# Editing a nanobody against prefoldin subunit 4

The target was prefoldin subunit 4 from Chloropicon, possibly a single domain of it: MPSAPNAPQVTKEDQDQINAFGRLNNHYHEIQGKIKAKKKYSEDLEDASNELMLADGDIVKYSYGFVFVHMSEDTAEEKLTAAQEEVDQDITALEGELQDIRKNMDGLKTTLYSKFGNTINLEEE

The starting nanobody, numbered sequentially rather than by an antibody scheme, was: QVQLVESGGGLVQVGGSLRLSCVVSGSTFSDNMVGWYRQAPGKRREMVADILSSGSAFYAGSVKGRFTISRDNAKKTSYLQMNNVKPEDTGVYYCRLWESGSYWGQGTQVTVSS

The two are predicted to dock like this:
Amino acid sequence: MPSAPNAPQVTKEDQDQINAFGRLNNHYHEIQGKIKAKKKYSEDLEDASNELMLADGDIVKYSYGFVFVHMSEDTAEEKLTAAQEEVDQDITALEGELQDIRKNMDGLKTTLYSKFGNTINLEEE
Amino acid sequence: QVQLVESGGGLVQVGGSLRLSCVVSGSTFSDNMVGWYRQAPGKRREMVADILSSGSAFYAGSVKGRFTISRDNAKKTSYLQMNNVKPEDTGVYYCRLWESGSYWGQGTQVTVSS
């Protein structure tokens, strides 16, 4: 007998918000993947630095893409330090972007669920 | 209280360039995503570009590589640089501020002529 009031009509503005949420969600996962890859690379650089510190050799191999070059231990250490600094800056920037995306998604989520309640489901995966 | 004013629209030849501006007042602006939308006669309004407060930008597929959205938080202004324009880019372009819902400008007409 009792029926809930009809769900609010989905307006063009609501559709825009739902679409924006979808775009942000896709980008969120993209950025997460980039962070994961950058963190793996940072770990590899750290491992390479540790191996270099343990080496007692004059010449080491350094990777330039798919080729290796031989260089002095001092030059290799300098390049690893520069690469580590660069990747750390990249990770920091990506993490900032991720938080910005999350903030915008949470705002949209709050607005849409406040209006529609359980009549909508905003997928985040 | 929040107001958005678009400018820079007009007539542009196919393959040409045009830069739209959106000045925002009554908002902190720097905390908000800004968007550009467009509507051609007889068509639904469509997203063109969005830019996050961090500066990350998103584009509709039809404009990717030709249009660039940017922002100047100090001036509370967003820009849409339109390069290599096509006839299908003709329409009214609206600026949108995402703040507890949305605020829209009144739009600026862009007409691409051959």

All structures and binding outcomes here came from prediction, and none was measured.

(1) Arg96Glu changed a CDR3 arginine that formed salt bridges with the target's Glu13 and Asp16. The edit seemed to diminish predicted affinity sharply and was dropped. The nanobody could no longer be placed reliably on the target, probably because a negative charge now faced two acidic side chains, turning attraction into repulsion.

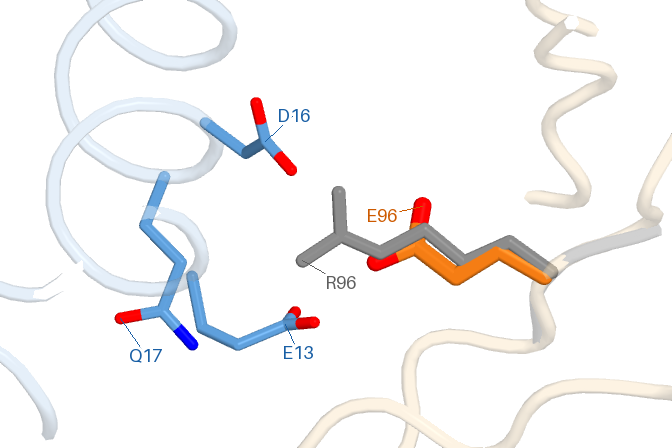
Arg96Glu laid onto the earlier design's pose, with the old side chain gray, the new one orange, and target Glu13, Asp16 and Gln17 blue. These views use one predicted model apiece and draw its polar contacts as dashes; some don't hold up in repeat predictions, and the text doesn't count them.

(2) Ser56Ile replaced a CDR2 serine that lay against the target's Glu97 and hydrogen-bonded to it. Modelled binding was enhanced, making this the best design so far. Isoleucine rested on target Glu97 and Ile101. Its extra bulk may have outweighed the loss of both the serine's hydrogen bond and a backbone bond from binder Ser53 to target Asp100.

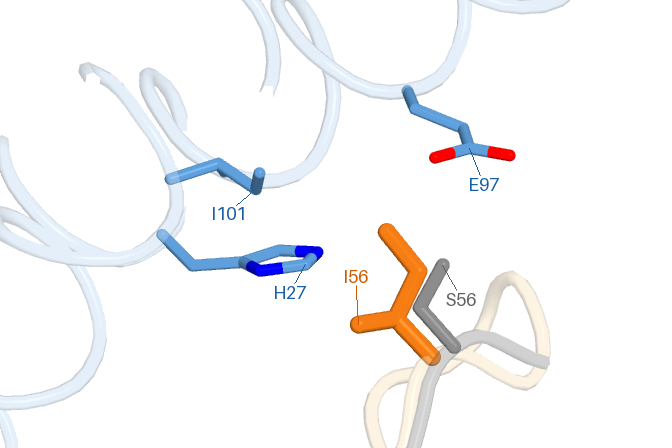
Ser56Ile beside target His27, Glu97 and Ile101.

(3) Ser54Ala + Ile56Leu altered two CDR2 residues: the serine held target Asp100 through backbone and side-chain hydrogen bonds, and the isoleucine touched target Glu97 and Ile101. Per the model, the pair probably impaired recognition severely, and it was discarded. No dependable binding pose emerged. Losing the serine hydroxyl was one plausible cause, but its effect could not be separated from leucine's different shape.

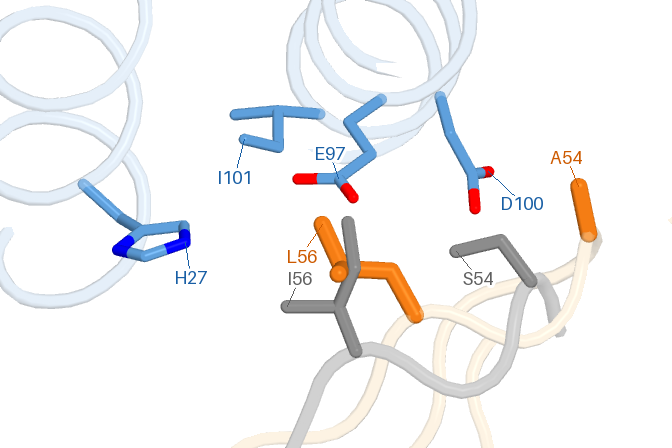
Ser54Ala + Ile56Leu with target His27, Glu97, Asp100 and Ile101.

(4) Leu52Gln changed a CDR2 leucine nestled among the target's Leu24, Asp100, Ile101 and Asn104. Versus the best design so far, the variant was predicted to be a far weaker binder, so leucine stayed. The model found no convincing way to seat it. A polar amide probably suited the greasy patch around target Leu24 and Ile101 poorly.

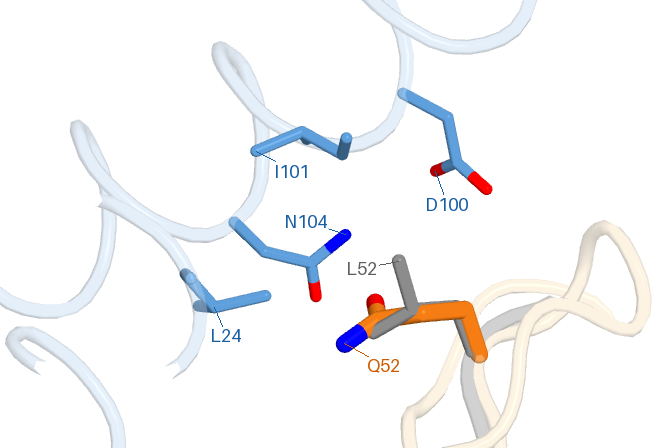
Leu52Gln laid onto the earlier design's pose, with target Leu24, Asp100, Ile101 and Asn104.

(5) Phe58His + Gly101Thr replaced a CDR2 ring lying across target Arg23, Leu24 and His27, and a CDR3 glycine that grazed target Glu13 and Gln17. The pair seemed to diminish computed affinity and was not kept. His58 hydrogen-bonded to target His27 but left the other two residues, while Thr101 made no lasting contact. Reduced nonpolar packing may have been the cost, though neither edit was tested alone.

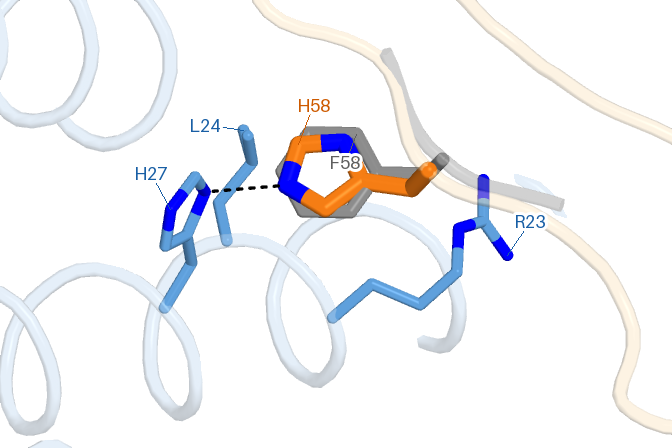
Phe58His near target Arg23, Leu24 and His27.

(6) Ile56Thr put a hydroxyl where isoleucine touched target Glu97 and Ile101. Predicted binding was essentially unaffected, and isoleucine remained. Threonine lay against target His27 and Glu97 and hydrogen-bonded to the latter, while binder Tyr37 lost touch with target Asp16. The gains and losses apparently balanced.

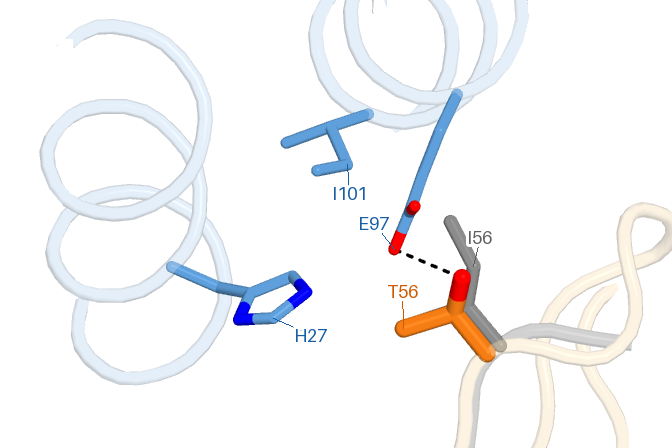
Ile56Thr with target His27, Glu97 and Ile101.

(7) Phe58Tyr + Gly101His revisited the ring on target Arg23, Leu24 and His27 and the glycine near target Glu13 and Gln17. Per the model, recognition was probably much impaired, and both edits were dropped. Tyr58 kept His27 and hydrogen-bonded to target Glu97, but gave up Arg23 and Leu24. His101 found no stable partner, and binder Tyr37, Trp98 and Ser102 lost contacts with target Asp16 or Glu13. This suggested a wider shift of the interface, which either edit could have caused.

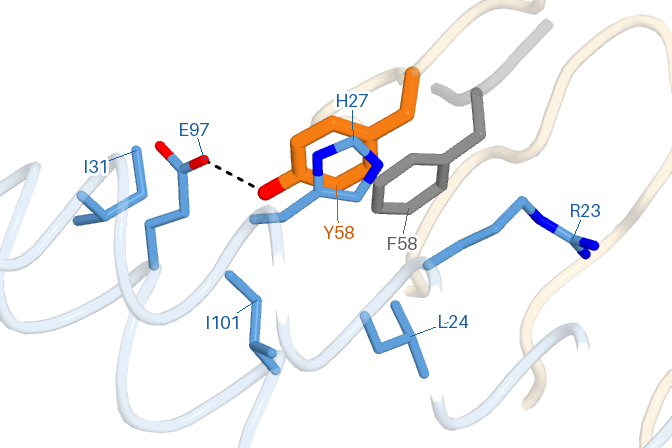
Phe58Tyr among target Arg23, Leu24, His27, Ile31, Glu97 and Ile101.

(8) Phe58Gln, on its own, removed the ring covering target Arg23, Leu24 and His27. Against the best design so far, this variant was expected to bind far more weakly and was set aside. Glutamine still touched Arg23 and hydrogen-bonded to its backbone and to His27, but it missed Leu24. Binder Ser102 also lost its backbone bond to target Glu13. New hydrogen bonds apparently could not replace a broad nonpolar face.

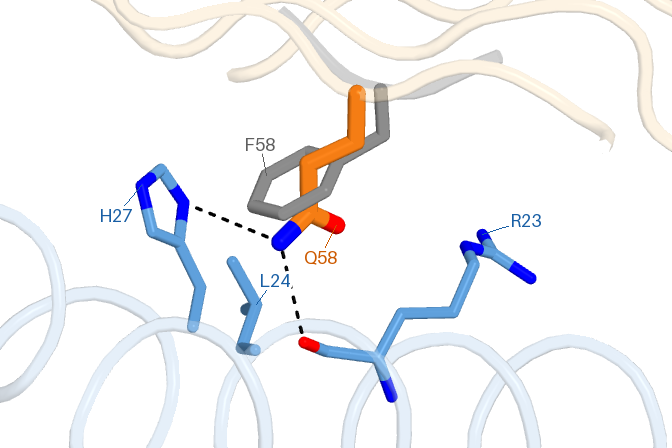
Phe58Gln beside target Arg23, Leu24 and His27.

(9) Ser53Tyr + Ser100Pro changed a CDR2 serine hydrogen-bonded to target Asp100 and a CDR3 serine with no regular partner. The pair seemed to enhance predicted affinity, and both edits were carried forward. Tyr53 bonded to Asp100 through its backbone, while Pro100 only brushed target Thr111.

In CDR1, binder Asp31 now met target Lys103, and binder Met33 touched target Leu24 and made a backbone hydrogen bond to target Asn104. Binder Arg96 lost some packing on target Asp16, and Ser102 its backbone bond to target Glu13. Drawing in CDR1 may have explained the net gain, though this variant could not divide the credit between its edits.

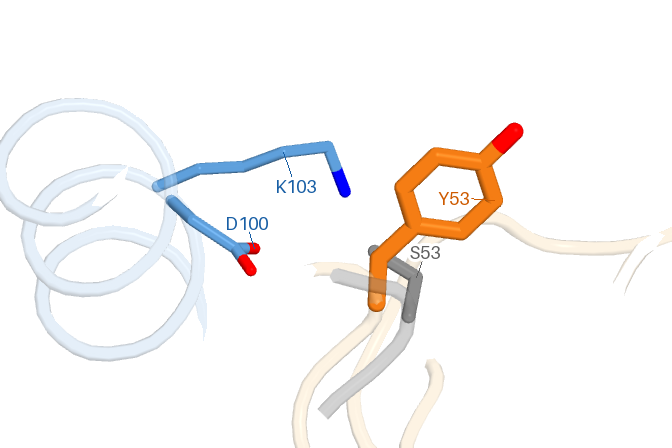
Ser53Tyr with target Asp100 and Lys103.

(10) Val34Ile enlarged a CDR1 residue that had no persistent contact with the target. Computed binding was about the same, so valine stayed. Isoleucine did not engage the target either, which probably explained why the extra carbon mattered so little.

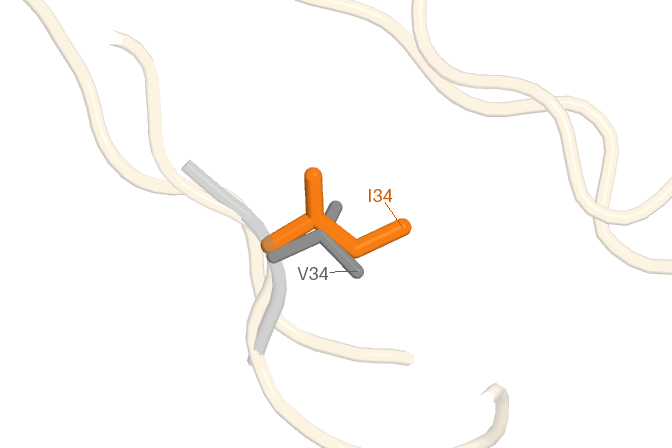
Val34Ile, with no target residue close enough to be drawn.

(11) Tyr53His + Arg96His replaced the tyrosine whose backbone bonded to target Asp100 and the arginine bridging target Glu13 and Asp16. Per the model, the pair probably impaired recognition, and it was not adopted. His53 preserved the backbone bond, but His96 merely skimmed Glu13. The lost salt bridges were the likelier cause, since histidine is shorter than arginine and mostly uncharged, although position 53 could have contributed.

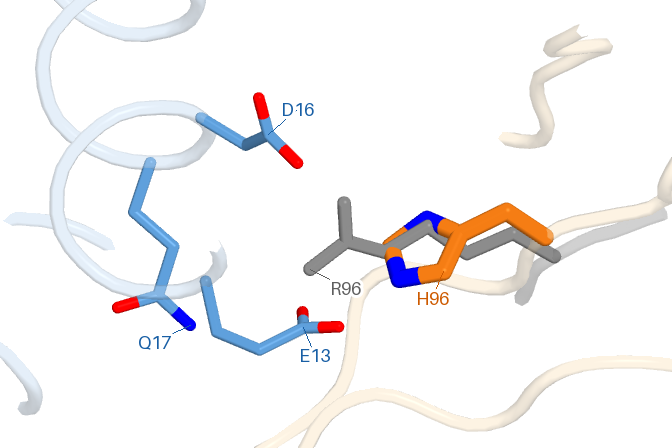
Arg96His near target Glu13, Asp16 and Gln17.

(12) Tyr53Gly removed the side chain from a residue that held target Asp100 through its backbone. Versus the best design so far, this was predicted to be the weaker binder, and tyrosine was retained. Glycine scarcely reached Asp100, and the CDR1 contacts gained in variant 9 vanished, although binder Leu52 and Arg96 recovered some packing. Tyrosine may therefore have helped indirectly, supporting a loop arrangement that flexible glycine could not hold.

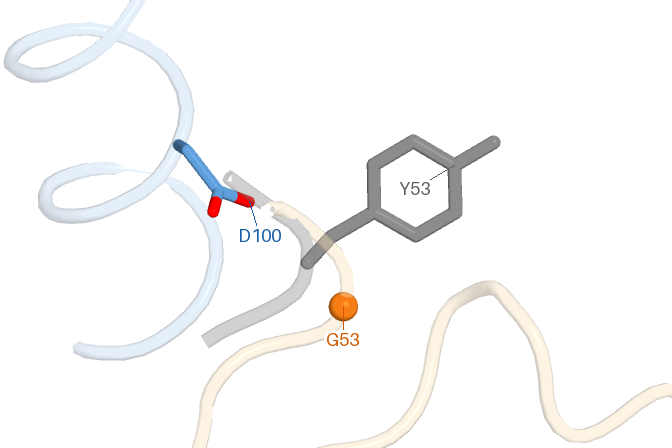
Tyr53Gly beside target Asp100.

(13) Asp31Gln neutralized a CDR1 residue resting against target Lys103. It seemed to leave predicted affinity intact and was not taken forward. Glutamine hydrogen-bonded to the lysine, and binder Arg96 regained packing on target Asp16. A polar partner for Lys103 apparently sufficed, even without a negative charge.

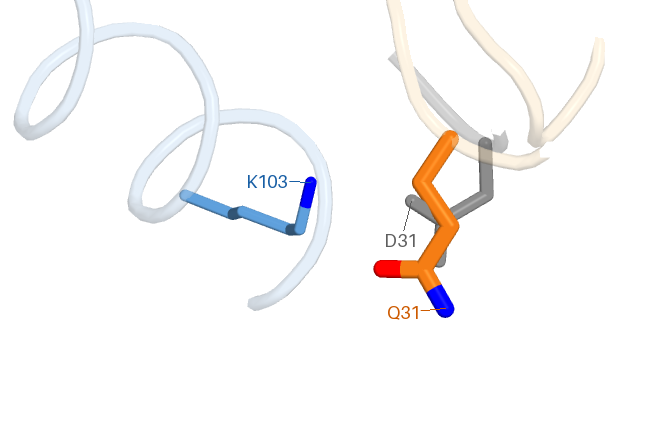
Asp31Gln with target Lys103.

(14) Ile56Val shortened a side chain that by now touched target His27, Glu97 and Ile101. Modelled binding was effectively unchanged, so isoleucine stayed. Valine kept the first two contacts but not Ile101. Binder Met33 and Tyr37 also lost contacts, while binder Leu52 gained one with target Asn104. As with threonine, reaching Ile101 from this position appeared dispensable.

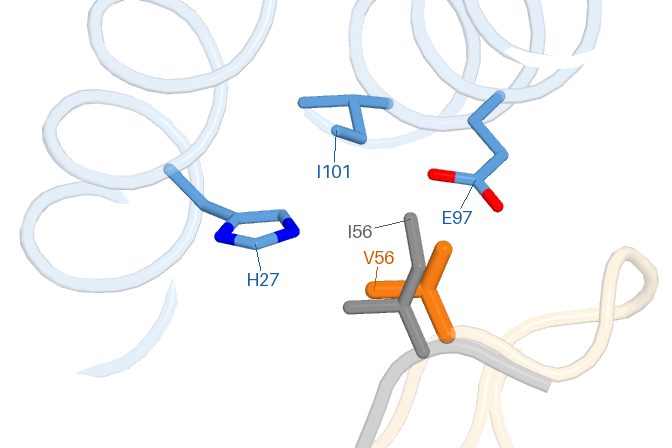
Ile56Val near target His27, Glu97 and Ile101.

(15) Ile56Phe put an aromatic ring where isoleucine met target His27, Glu97 and Ile101. Per the model, it probably enhanced recognition, and the variant became the best design so far. Phenylalanine lay against His27 alone, while binder Tyr37 lost target Asp16 and binder Leu52 lost target Ile101. A favorable meeting of the phenylalanine and histidine rings was possible, but the contacts alone did not explain the gain.

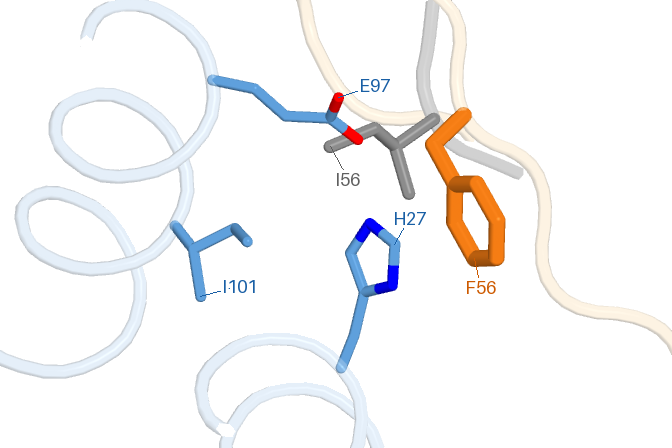
Ile56Phe beside target His27, Glu97 and Ile101.

(16) Ser54Thr added a methyl group to the serine that gripped target Asp100 by backbone and side chain. Compared with the best design so far, the variant was expected to bind about equally well, and serine remained. Threonine kept those hydrogen bonds and also touched target Glu97. The shared hydroxyl probably made the two residues interchangeable.

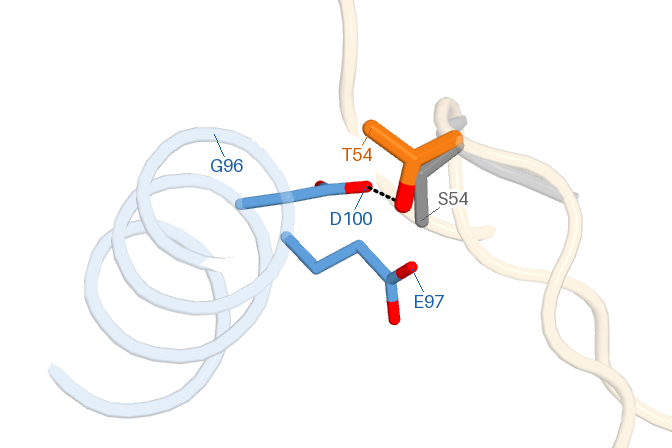
Ser54Thr with target Gly96, Glu97 and Asp100.

(17) Phe58Leu swapped the ring on target Arg23, Leu24 and His27 for a smaller nonpolar side chain. The edit seemed to diminish computed affinity greatly and was rejected. Leucine touched the same residues, and some packing was gained elsewhere, but binder Asn32 and Met33 lost their hydrogen bonds to target Lys103 and Asn104. Being greasy was apparently not enough, and the flat ring may have helped seat the nanobody so that CDR1 could engage.

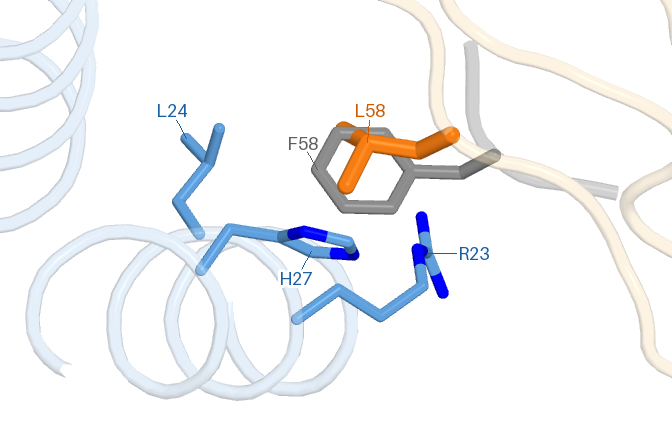
Phe58Leu near target Arg23, Leu24 and His27.

(18) Phe56Leu replaced the ring that leaned on target His27 alone. Predicted binding was greatly diminished, so phenylalanine stayed. Leucine reached target His27 and Ile101, and binder Leu52 regained Ile101, but binder Asp31, Asn32 and Met33 lost their holds on target Lys103 and Asn104. Since isoleucine, valine and threonine had been tolerated earlier, leucine's different branching may have shifted the fit at CDR1's expense.

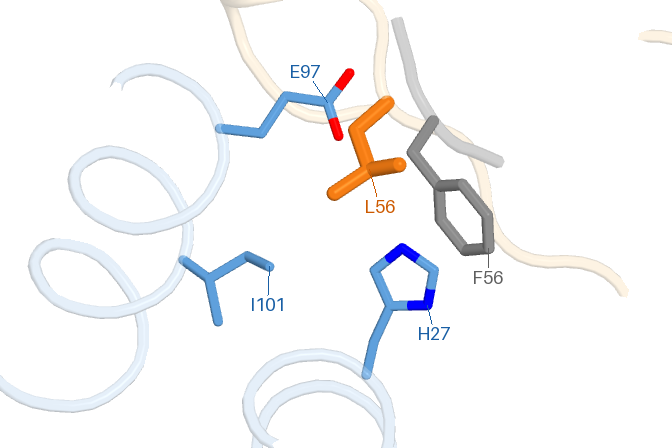
Phe56Leu with target His27, Glu97 and Ile101.

The best design overall was variant 15, which carried Ser53Tyr + Ser56Phe + Ser100Pro relative to the start. Its interface was modelled with confidence, and it was predicted to bind far better than the starting nanobody.

Its sequence was: QVQLVESGGGLVQVGGSLRLSCVVSGSTFSDNMVGWYRQAPGKRREMVADILYSGFAFYAGSVKGRFTISRDNAKKTSYLQMNNVKPEDTGVYYCRLWEPGSYWGQGTQVTVSS

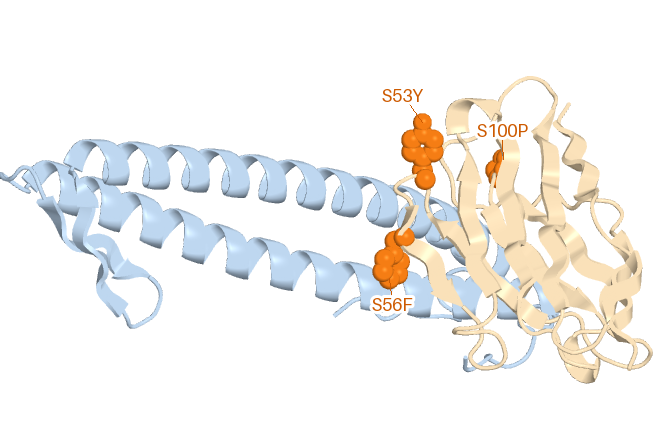
The whole final complex, with the target pale blue, the binder pale orange, and side chains that differ from the start as orange spheres.

On this helical target, the predictions favored a nonpolar CDR2 core, with Leu52 against target Leu24, Phe56 against target His27, and Phe58 across target Arg23, Leu24 and His27. Around it, they favored serine or threonine at binder position 54 for target Asp100, and arginine at 96 facing the target's acidic Glu13 and Asp16, though only the Glu13 bridge remained at the end. Tyr53, introduced with Pro100, seemed to help CDR1 reach target Lys103 and Asn104. Binder Asp50 paired with target Arg23, and binder Trp98 covered target Asp16, Gln17, Ala20 and Leu108, but neither was tested by an edit.

The predictions argued against an acid at binder position 96, glutamine at 52 or 58, glycine at 53, and leucine in place of either phenylalanine. Overall, they favored keeping both rings and the surrounding polar anchors over trading them for new hydrogen bonds or extra packing on target Ile101.